Client: My target is an SMI1-KNR4 cell-wall protein from the Terrabacteria group, possibly just one domain of it: MSKIVSKISAMRSFKGMMPATDEQITTAEQRLGVQFSPEYREYLSAYGAASVFGHELTGICTLSRLNVIEVTISERVDNPSVPLNWYVIEETHIDSIVIWQTETGEIFQSIPNMPPLKLCDSLSEYIDL

My starting minibinder has 78 residues: MRRERIIRRIRRLWSKLARKEPDSFLLFNLFELLEEAEEEFEDDEDLLEFLEEVRRAVASPEANFRRFERAYERIRRR

Predicted complex (target, then binder):
Amino acid sequence: MSKIVSKISAMRSFKGMMPATDEQITTAEQRLGVQFSPEYREYLSAYGAASVFGHELTGICTLSRLNVIEVTISERVDNPSVPLNWYVIEETHIDSIVIWQTETGEIFQSIPNMPPLKLCDSLSEYIDL
Amino acid sequence: MRRERIIRRIRRLWSKLARKEPDSFLLFNLFELLEEAEEEFEDDEDLLEFLEEVRRAVASPEANFRRFERAYERIRRR
């Protein structure tokens, strides 16, 4: 059982959506031009998208505001300095801070007109923040 | 759960409610977090007052960012 799925499933304030299929995940990668980290792929396969302890994470789902494809494309317009192989995992809506993950799982924040700042090394660590 | 983490997470969810069309997923997240905080910090009168102000801000027909901002500034100083 994956570490991220075990951690999220054990939390009291957790709500997942509908698990994503491998085809849906691969299609999202192709549309965005990214490789989802192994951790994020496991998360998508388990929940599609989920909320946990006040984090509303992006994923593969029907809510546009949490759909990783739509959110990432939109935030790239507003954050052109962010590498195009990163994808959004949460829009905080505080001070225009957006949270991104790399293909190796590192977590960064962006603010318009500033260089991205690394926050931590994994989604598992991020949801504790 | 640390007191400051709870307040930060509530603010994060509140900022998402700033949009005009909240959905049931967002409201579920907020009320679950409020309920957990109320249980964990039942002896923290200042925090409980803040949590009640958050509930009022959400339940008001005029859902009011200024009401939340005032409550947030108060608890942040305590």

What is the site like?

Consultant: The target offers strand residues, including Phe14, Lys15, Ser51 and Glu90, and loops bearing Arg12, Ser13, Phe53 to Glu56, Arg65 and His93. Nearby are helical Tyr126 to Asp128, followed by Leu129. Your starting binder has no reliable placement on it. Every structure and verdict here comes from computation, with nothing measured at the bench. Each design is compared with the baseline, the best one so far.

Client: What does E32S do in the binder's second helix?

Consultant: It is predicted to strengthen binding, and becomes the baseline. The binder now settles into a credible pose, with Ser32 just brushing target Ser13. So light a touch explains little; shedding a long, charged side chain may be what matters.

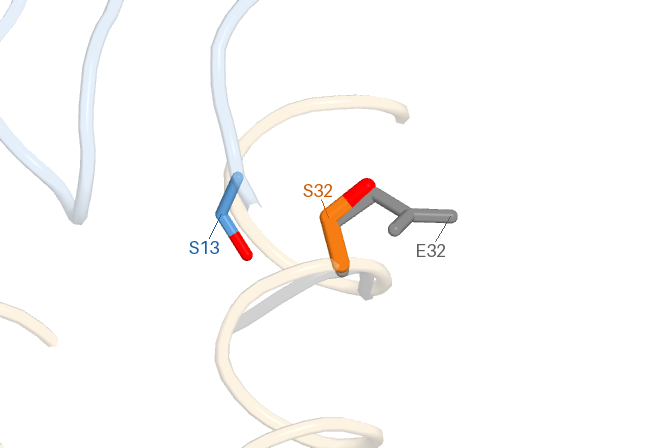
E32S beside target Ser13, with the old side chain gray, the new one orange and target residues blue. Only one of the repeated predictions is pictured each time, with dashes for its possible hydrogen bonds; a bond that most other predictions lack is treated as absent in the text.

Client: And L13K, in the first helix?

Consultant: That is predicted to weaken binding. Binder Leu13 rests against target Glu56, and with lysine the pose becomes uncertain. An opposite charge might seem attractive there, but it apparently cannot replace leucine's nonpolar bulk.

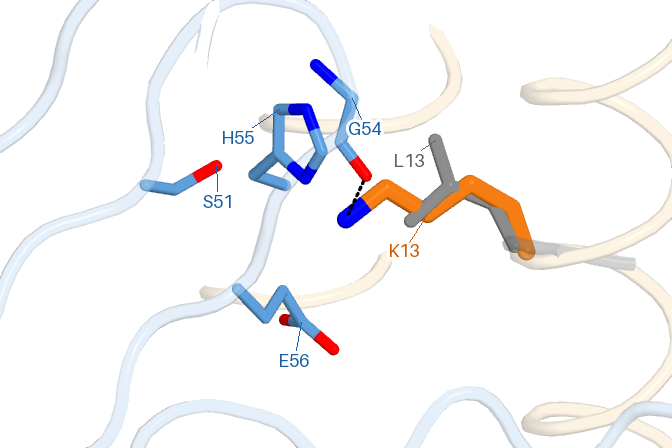
L13K with target Ser51, Gly54, His55 and Glu56.

Client: What about R9Y+K16A+F25A+L26N?

Consultant: This design is predicted to bind far worse. In the baseline, binder Arg9 hydrogen-bonds to the backbone of target Phe53, Ile127 and Leu129, and binder Lys16 forms a salt bridge with target Glu56. Binder Phe25 nestles among target Lys15, Met17, Ala50, Ser51, Leu63 and Leu66, while binder Leu26 only grazes the surface. With all four changed, no dependable pose remains, and no single swap can be blamed.

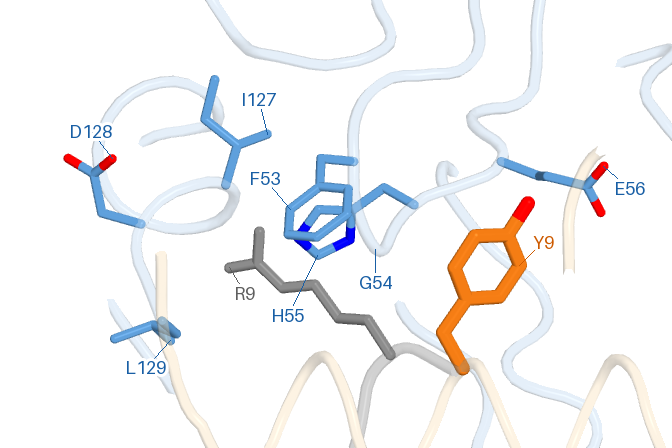
R9Y with target Phe53 to Glu56 and Ile127 to Leu129.

Client: How does L13I fare?

Consultant: It is expected to reduce affinity. Isoleucine is as nonpolar as leucine, yet the pose that puts binder Leu13 against target Glu56 is again in doubt. With lysine also disfavored, I infer that leucine's shape matters, perhaps within the binder too, since isoleucine branches closer to the backbone.

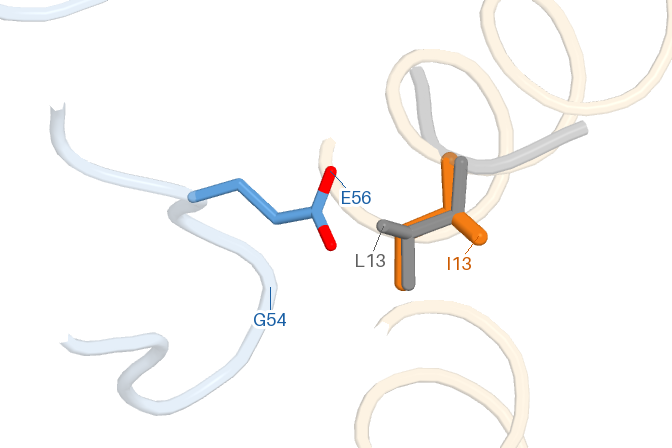
L13I with target Gly54 and Glu56.

Client: What happens with N29D in the second helix?

Consultant: The swap is predicted to be very harmful. Binder Asn29 lies against target Ser51, and aspartate leaves the binder without a convincing placement. The two are nearly the same size, so the likely trouble is negative charge near target Glu56.

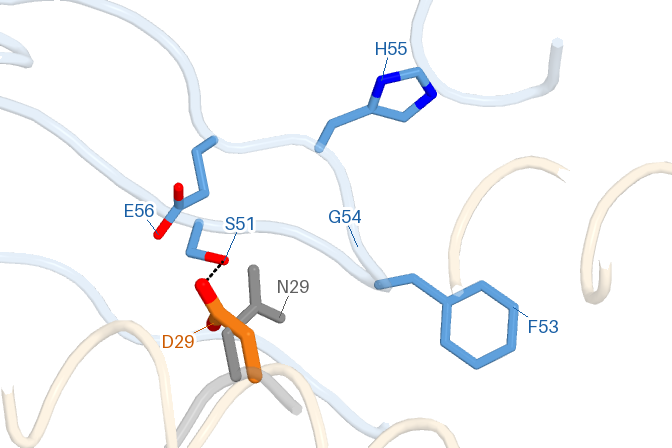
N29D with target Ser51 and Phe53 to Glu56.

Client: And R12D+F25N?

Consultant: Together they are predicted to weaken binding greatly, leaving the pose unresolved. Binder Arg12 normally forms a salt bridge with target Glu90, hydrogen-bonds to Tyr126 and touches Thr92 and Ile94. Aspartate reverses that charge, while asparagine puts a small polar group in place of the binder's Phe25 ring. Either could be responsible.

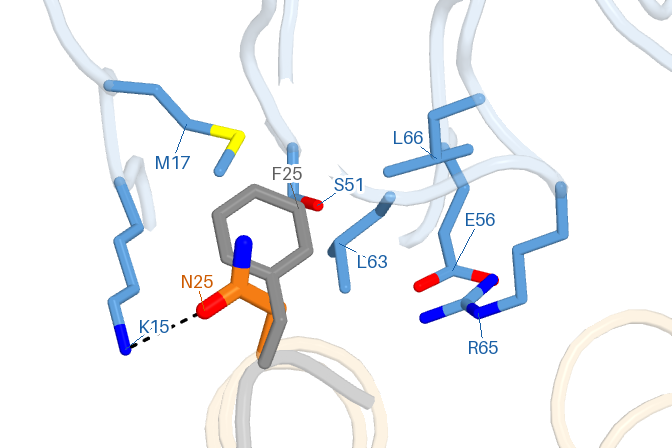
F25N with target Lys15, Met17, Ser51, Glu56, Leu63, Arg65 and Leu66.

Client: What of R11F+F28I+L33Y+E36F?

Consultant: Affinity is expected to fall sharply. In the baseline, binder Arg11 meets target Ile94, binder Phe28 meets target Lys15, and binder Leu33 meets target Phe53. Binder Glu36 touches target Arg12 and Phe53 and hydrogen-bonds to Ser13. The variant has no trustworthy pose. Crowding by new rings or loss of that hydrogen bond could contribute, but the effects are inseparable.

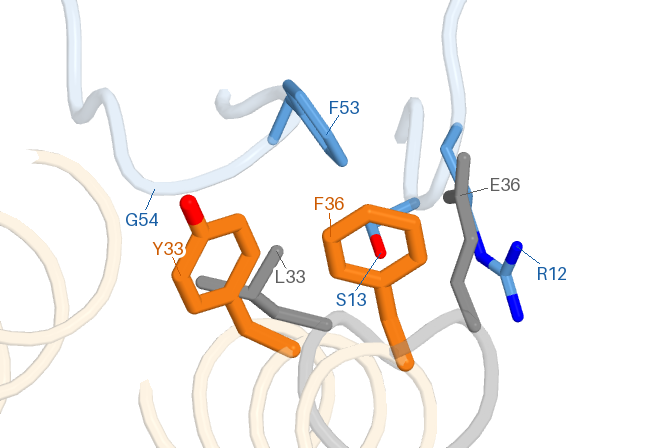
E36F and L33Y with target Arg12, Ser13, Phe53 and Gly54.

Client: What does F25L do?

Consultant: It is predicted to bind worse, and its placement is uncertain. This isolates binder Phe25, in its pocket around target Met17, Leu63 and Leu66. Leucine keeps the greasy character, so the pocket probably needs the larger, flat ring. That also fits the designs containing alanine or asparagine there.

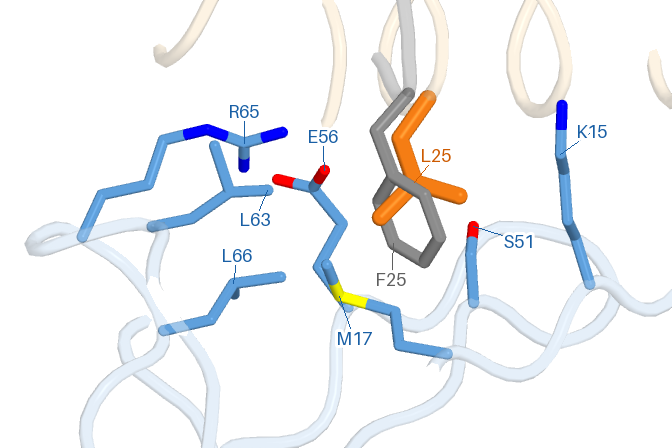
F25L with target Lys15, Met17, Ser51, Glu56, Leu63, Arg65 and Leu66.

Client: And R19H, late in the first helix?

Consultant: It is predicted to be harmless, with no real gain, so the baseline stays. Binder Arg19 hydrogen-bonds to the backbone of target His93, whereas the shorter histidine makes no lasting contact. That bond appears dispensable.

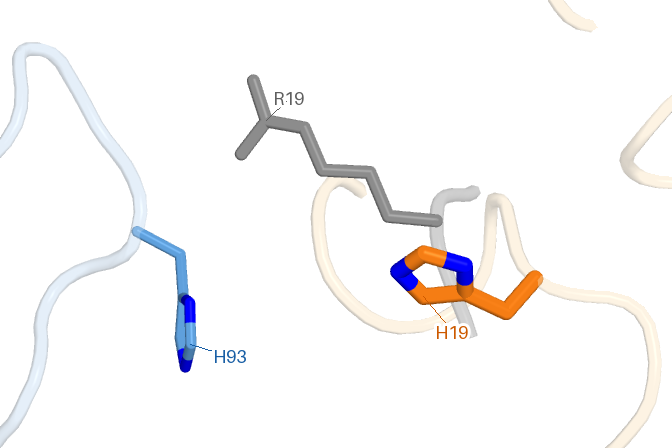
R19H with target His93.

Client: How about D23S, in the loop between those helices?

Consultant: That is predicted to weaken binding severely. Binder Asp23 forms a salt bridge with target Arg65. Neutral serine cannot supply the charge, and the pose loses its definition, suggesting that this pair helps anchor the loop.

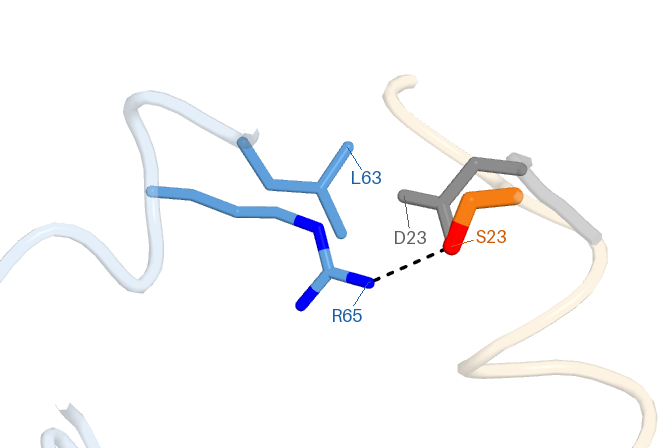
D23S with target Leu63 and Arg65.

Client: What comes of the charge reversal K16E?

Consultant: Affinity is expected to stay about the same, and the swap is not kept. Binder Lys16 pairs with target Glu56 but sits near the like charge of Arg65. Glutamate pairs with target Arg65 instead and hydrogen-bonds to His93, while binder Leu13 gains contact with target Gly54. With both charges nearby, one salt bridge seemingly substitutes for the other.

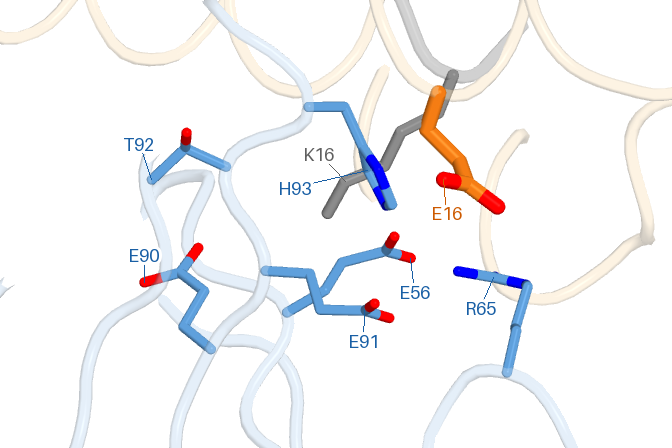
K16E with target Glu56, Arg65 and Glu90 to His93.

Client: And N29S?

Consultant: This one is predicted to bind better and becomes the baseline. Where binder Asn29 simply touches target Ser51, serine hydrogen-bonds to both Ser51 and Glu56. Binder Phe28 also gains contact with target Phe14, and binder Ser32 sits more firmly against target Ser13. A small neutral hydroxyl plausibly lets the helix settle closer, donating a hydrogen bond where aspartate would be repelled.

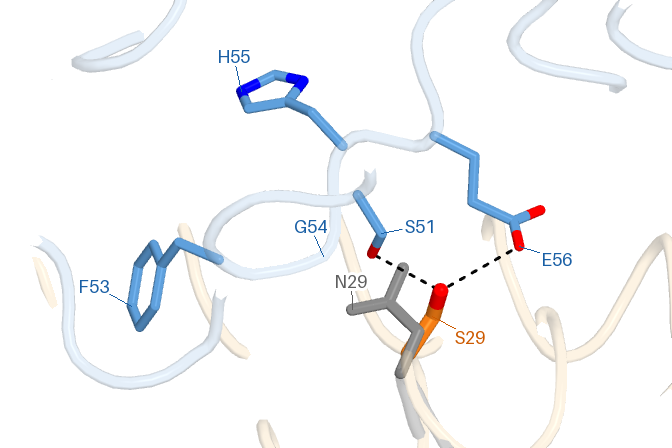
N29S with target Ser51 and Phe53 to Glu56.

Client: What does A63L do in a later binder loop?

Consultant: It is predicted to be harmless but no help, so it is set aside. Neither side chain has a persistent target contact. Binder Ser32 loses its fit against target Ser13, at no evident cost.

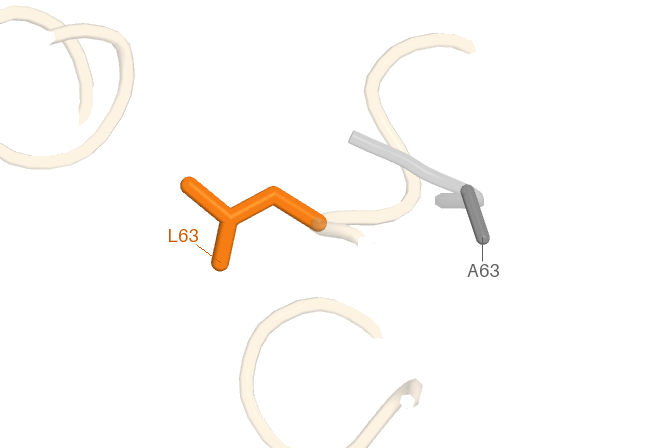
A63L, with the old binder laid onto the new pose and no target residue near enough to draw.

Client: And R9F+L26N?

Consultant: The pair is expected to reduce affinity substantially. Binder Phe9 lies against target Phe53, Gly54, His55 and Leu129 but lacks arginine's hydrogen bonds. Binder Arg5 picks up backbone bonds to target Ile127 and Leu129, while binder Arg12 loses its bond to target Tyr126. Binder Asn26, like leucine, only skims target Glu56 and Arg65. The ring may fit poorly, or asparagine may unsettle the second helix; both designs with an aromatic at position 9 also carry L26N.

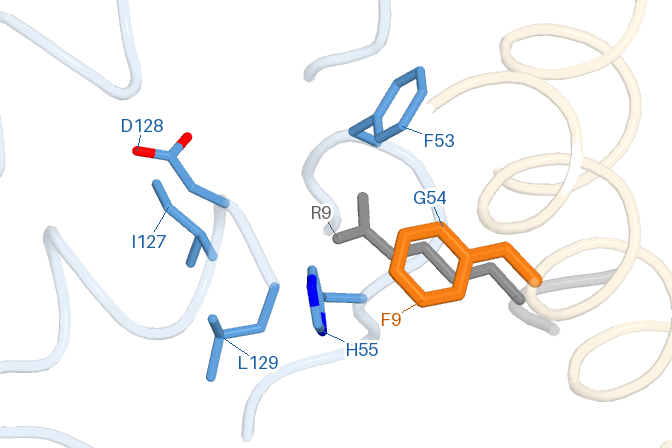
R9F with target Phe53 to His55 and Ile127 to Leu129.

Client: What about D23S on the present baseline?

Consultant: Again it is predicted to be very harmful. Binder Asp23 here touches target Leu63 besides pairing with Arg65, and serine leaves no reliable pose. The same result in two backgrounds supports a need for the carboxylate.

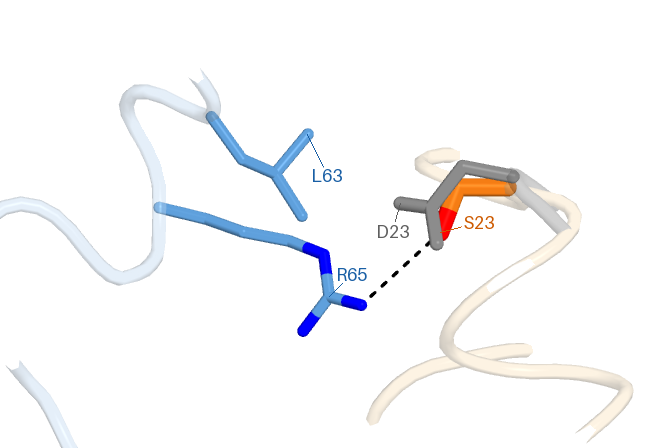
D23S with target Leu63 and Arg65.

Client: How does R2T+F28I do?

Consultant: It is predicted to weaken binding. Binder Arg2 leans on target Phe53; threonine loses that contact, though binder Met1 steps in. Binder Phe28 spans target Phe14 and Lys15, whereas isoleucine reaches only Lys15. Both swaps shorten a side chain's reach, and either may account for the loss.

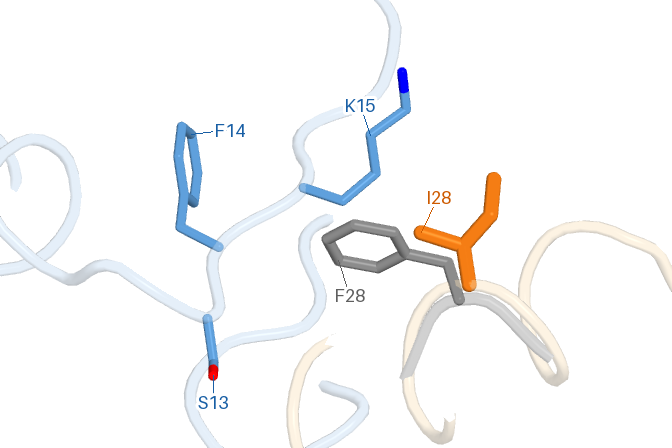
F28I with target Ser13, Phe14 and Lys15.

Client: And K20F, just after the first helix?

Consultant: That is expected to enhance affinity, and it joins the baseline. Binder Lys20 has no regular partner, but phenylalanine lies against target Arg65 and His93. An aromatic face suits their flat side chains, and removing a positive charge near that arginine may also help.

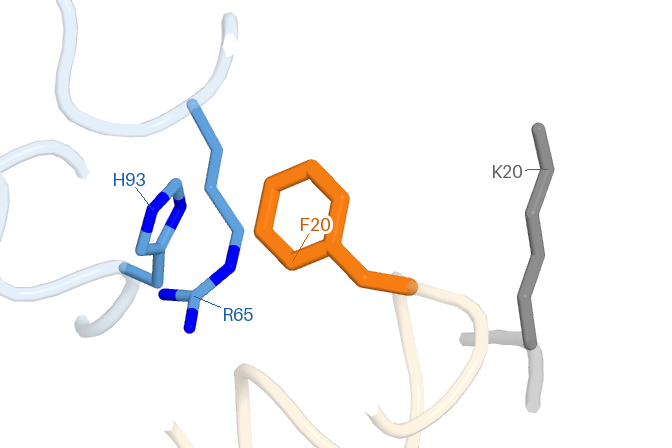
K20F with target Arg65 and His93.

Client: What about I10T+L33F+E62G+A63L?

Consultant: The combination is predicted to be helpful, and all four carry forward. Binder Phe33 extends leucine's contact with target Phe53 to include Gly54, although binder Leu13 loses touch with target Glu56. Binder positions 10, 62 and 63 stay clear of lasting contact before and after. The ring is a plausible contributor, but it is not isolated, and its tyrosine counterpart also appears only in a combination.

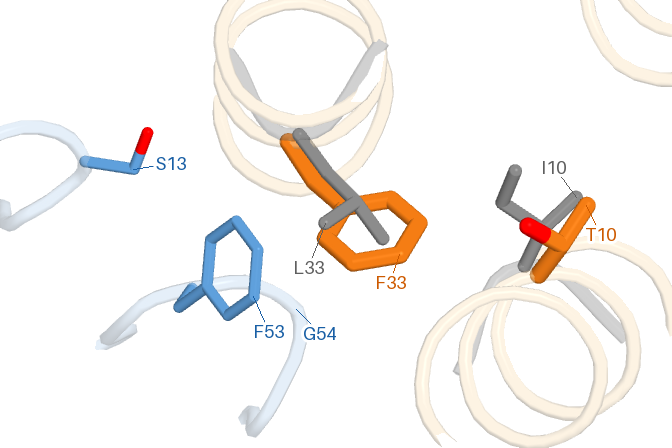
L33F and I10T, with target Ser13, Phe53 and Gly54.

Client: And R5Q+R9I in the first helix?

Consultant: This design is predicted to bind better and becomes the baseline. Binder Gln5 keeps arginine's contacts with target Phe53 and Leu129 and its backbone bond to Asp128, adding one to Leu129. Binder Ile9 gives up arginine's hydrogen bonds and rests on target Phe53, Gly54 and His55. Binder Phe28 gains contact with target Ser13, while binder Arg12 leaves target Ile94. Glutamine may handle the backbone bonding while isoleucine covers the loop, but the credit belongs to the pair.

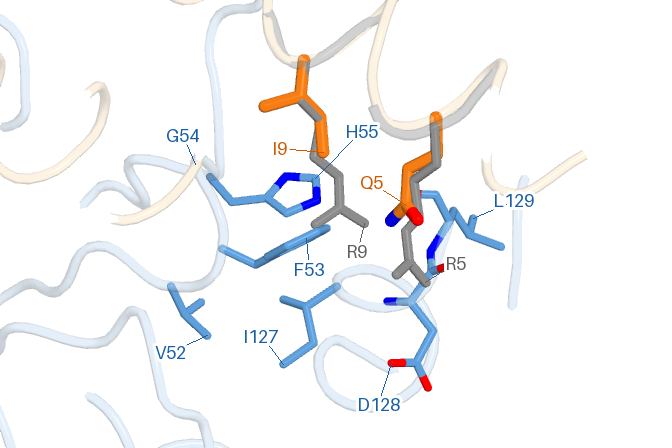
R9I and R5Q with target Val52 to His55 and Ile127 to Leu129.

Client: Which design is best overall?

Consultant: That one, carrying R5Q+R9I+I10T+K20F+N29S+E32S+L33F+E62G+A63L. It is predicted to bind far better than the start, with a well-defined interface: MRREQIIRITRRLWSKLARFEPDSFLLFSLFSFLEEAEEEFEDDEDLLEFLEEVRRAVASPGLNFRRFERAYERIRRR

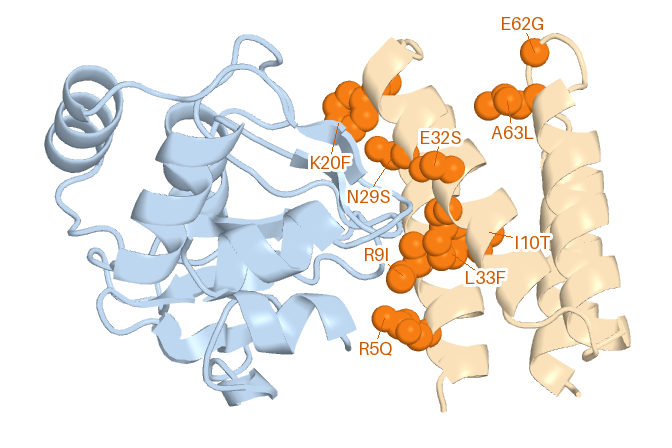
The final complex, with the target pale blue, the binder pale orange and side chains that differ from the start as orange spheres.

Client: So what does this target want from a binder?

Consultant: The predictions favor two helices and their connecting loop, anchored by binder Phe25 in the pocket around target Met17, Leu63 and Leu66, and by binder Asp23 paired with target Arg65. They also favor an aromatic at binder position 20 against target Arg65 and His93, leucine at 13, and small neutral serines at 29 and 32, facing target Ser51 and Glu56, and Ser13, respectively.

Less certainly, since the evidence comes from combined swaps, they favor binder Gln5, Ile9 and Phe33 around target Phe53, binder Phe28 along target Ser13 to Lys15, binder Arg12 opposite target Glu90, and binder Glu36 beside target Arg12 and Ser13. Binder position 16 tolerates either charge, and 19 accepts histidine.

The modelled results argue against shrinking the ring at binder position 25, removing the acid at 23, placing an acid at 29, or putting lysine or isoleucine at 13. Combining an aromatic at 9 with asparagine at 26 is also best avoided.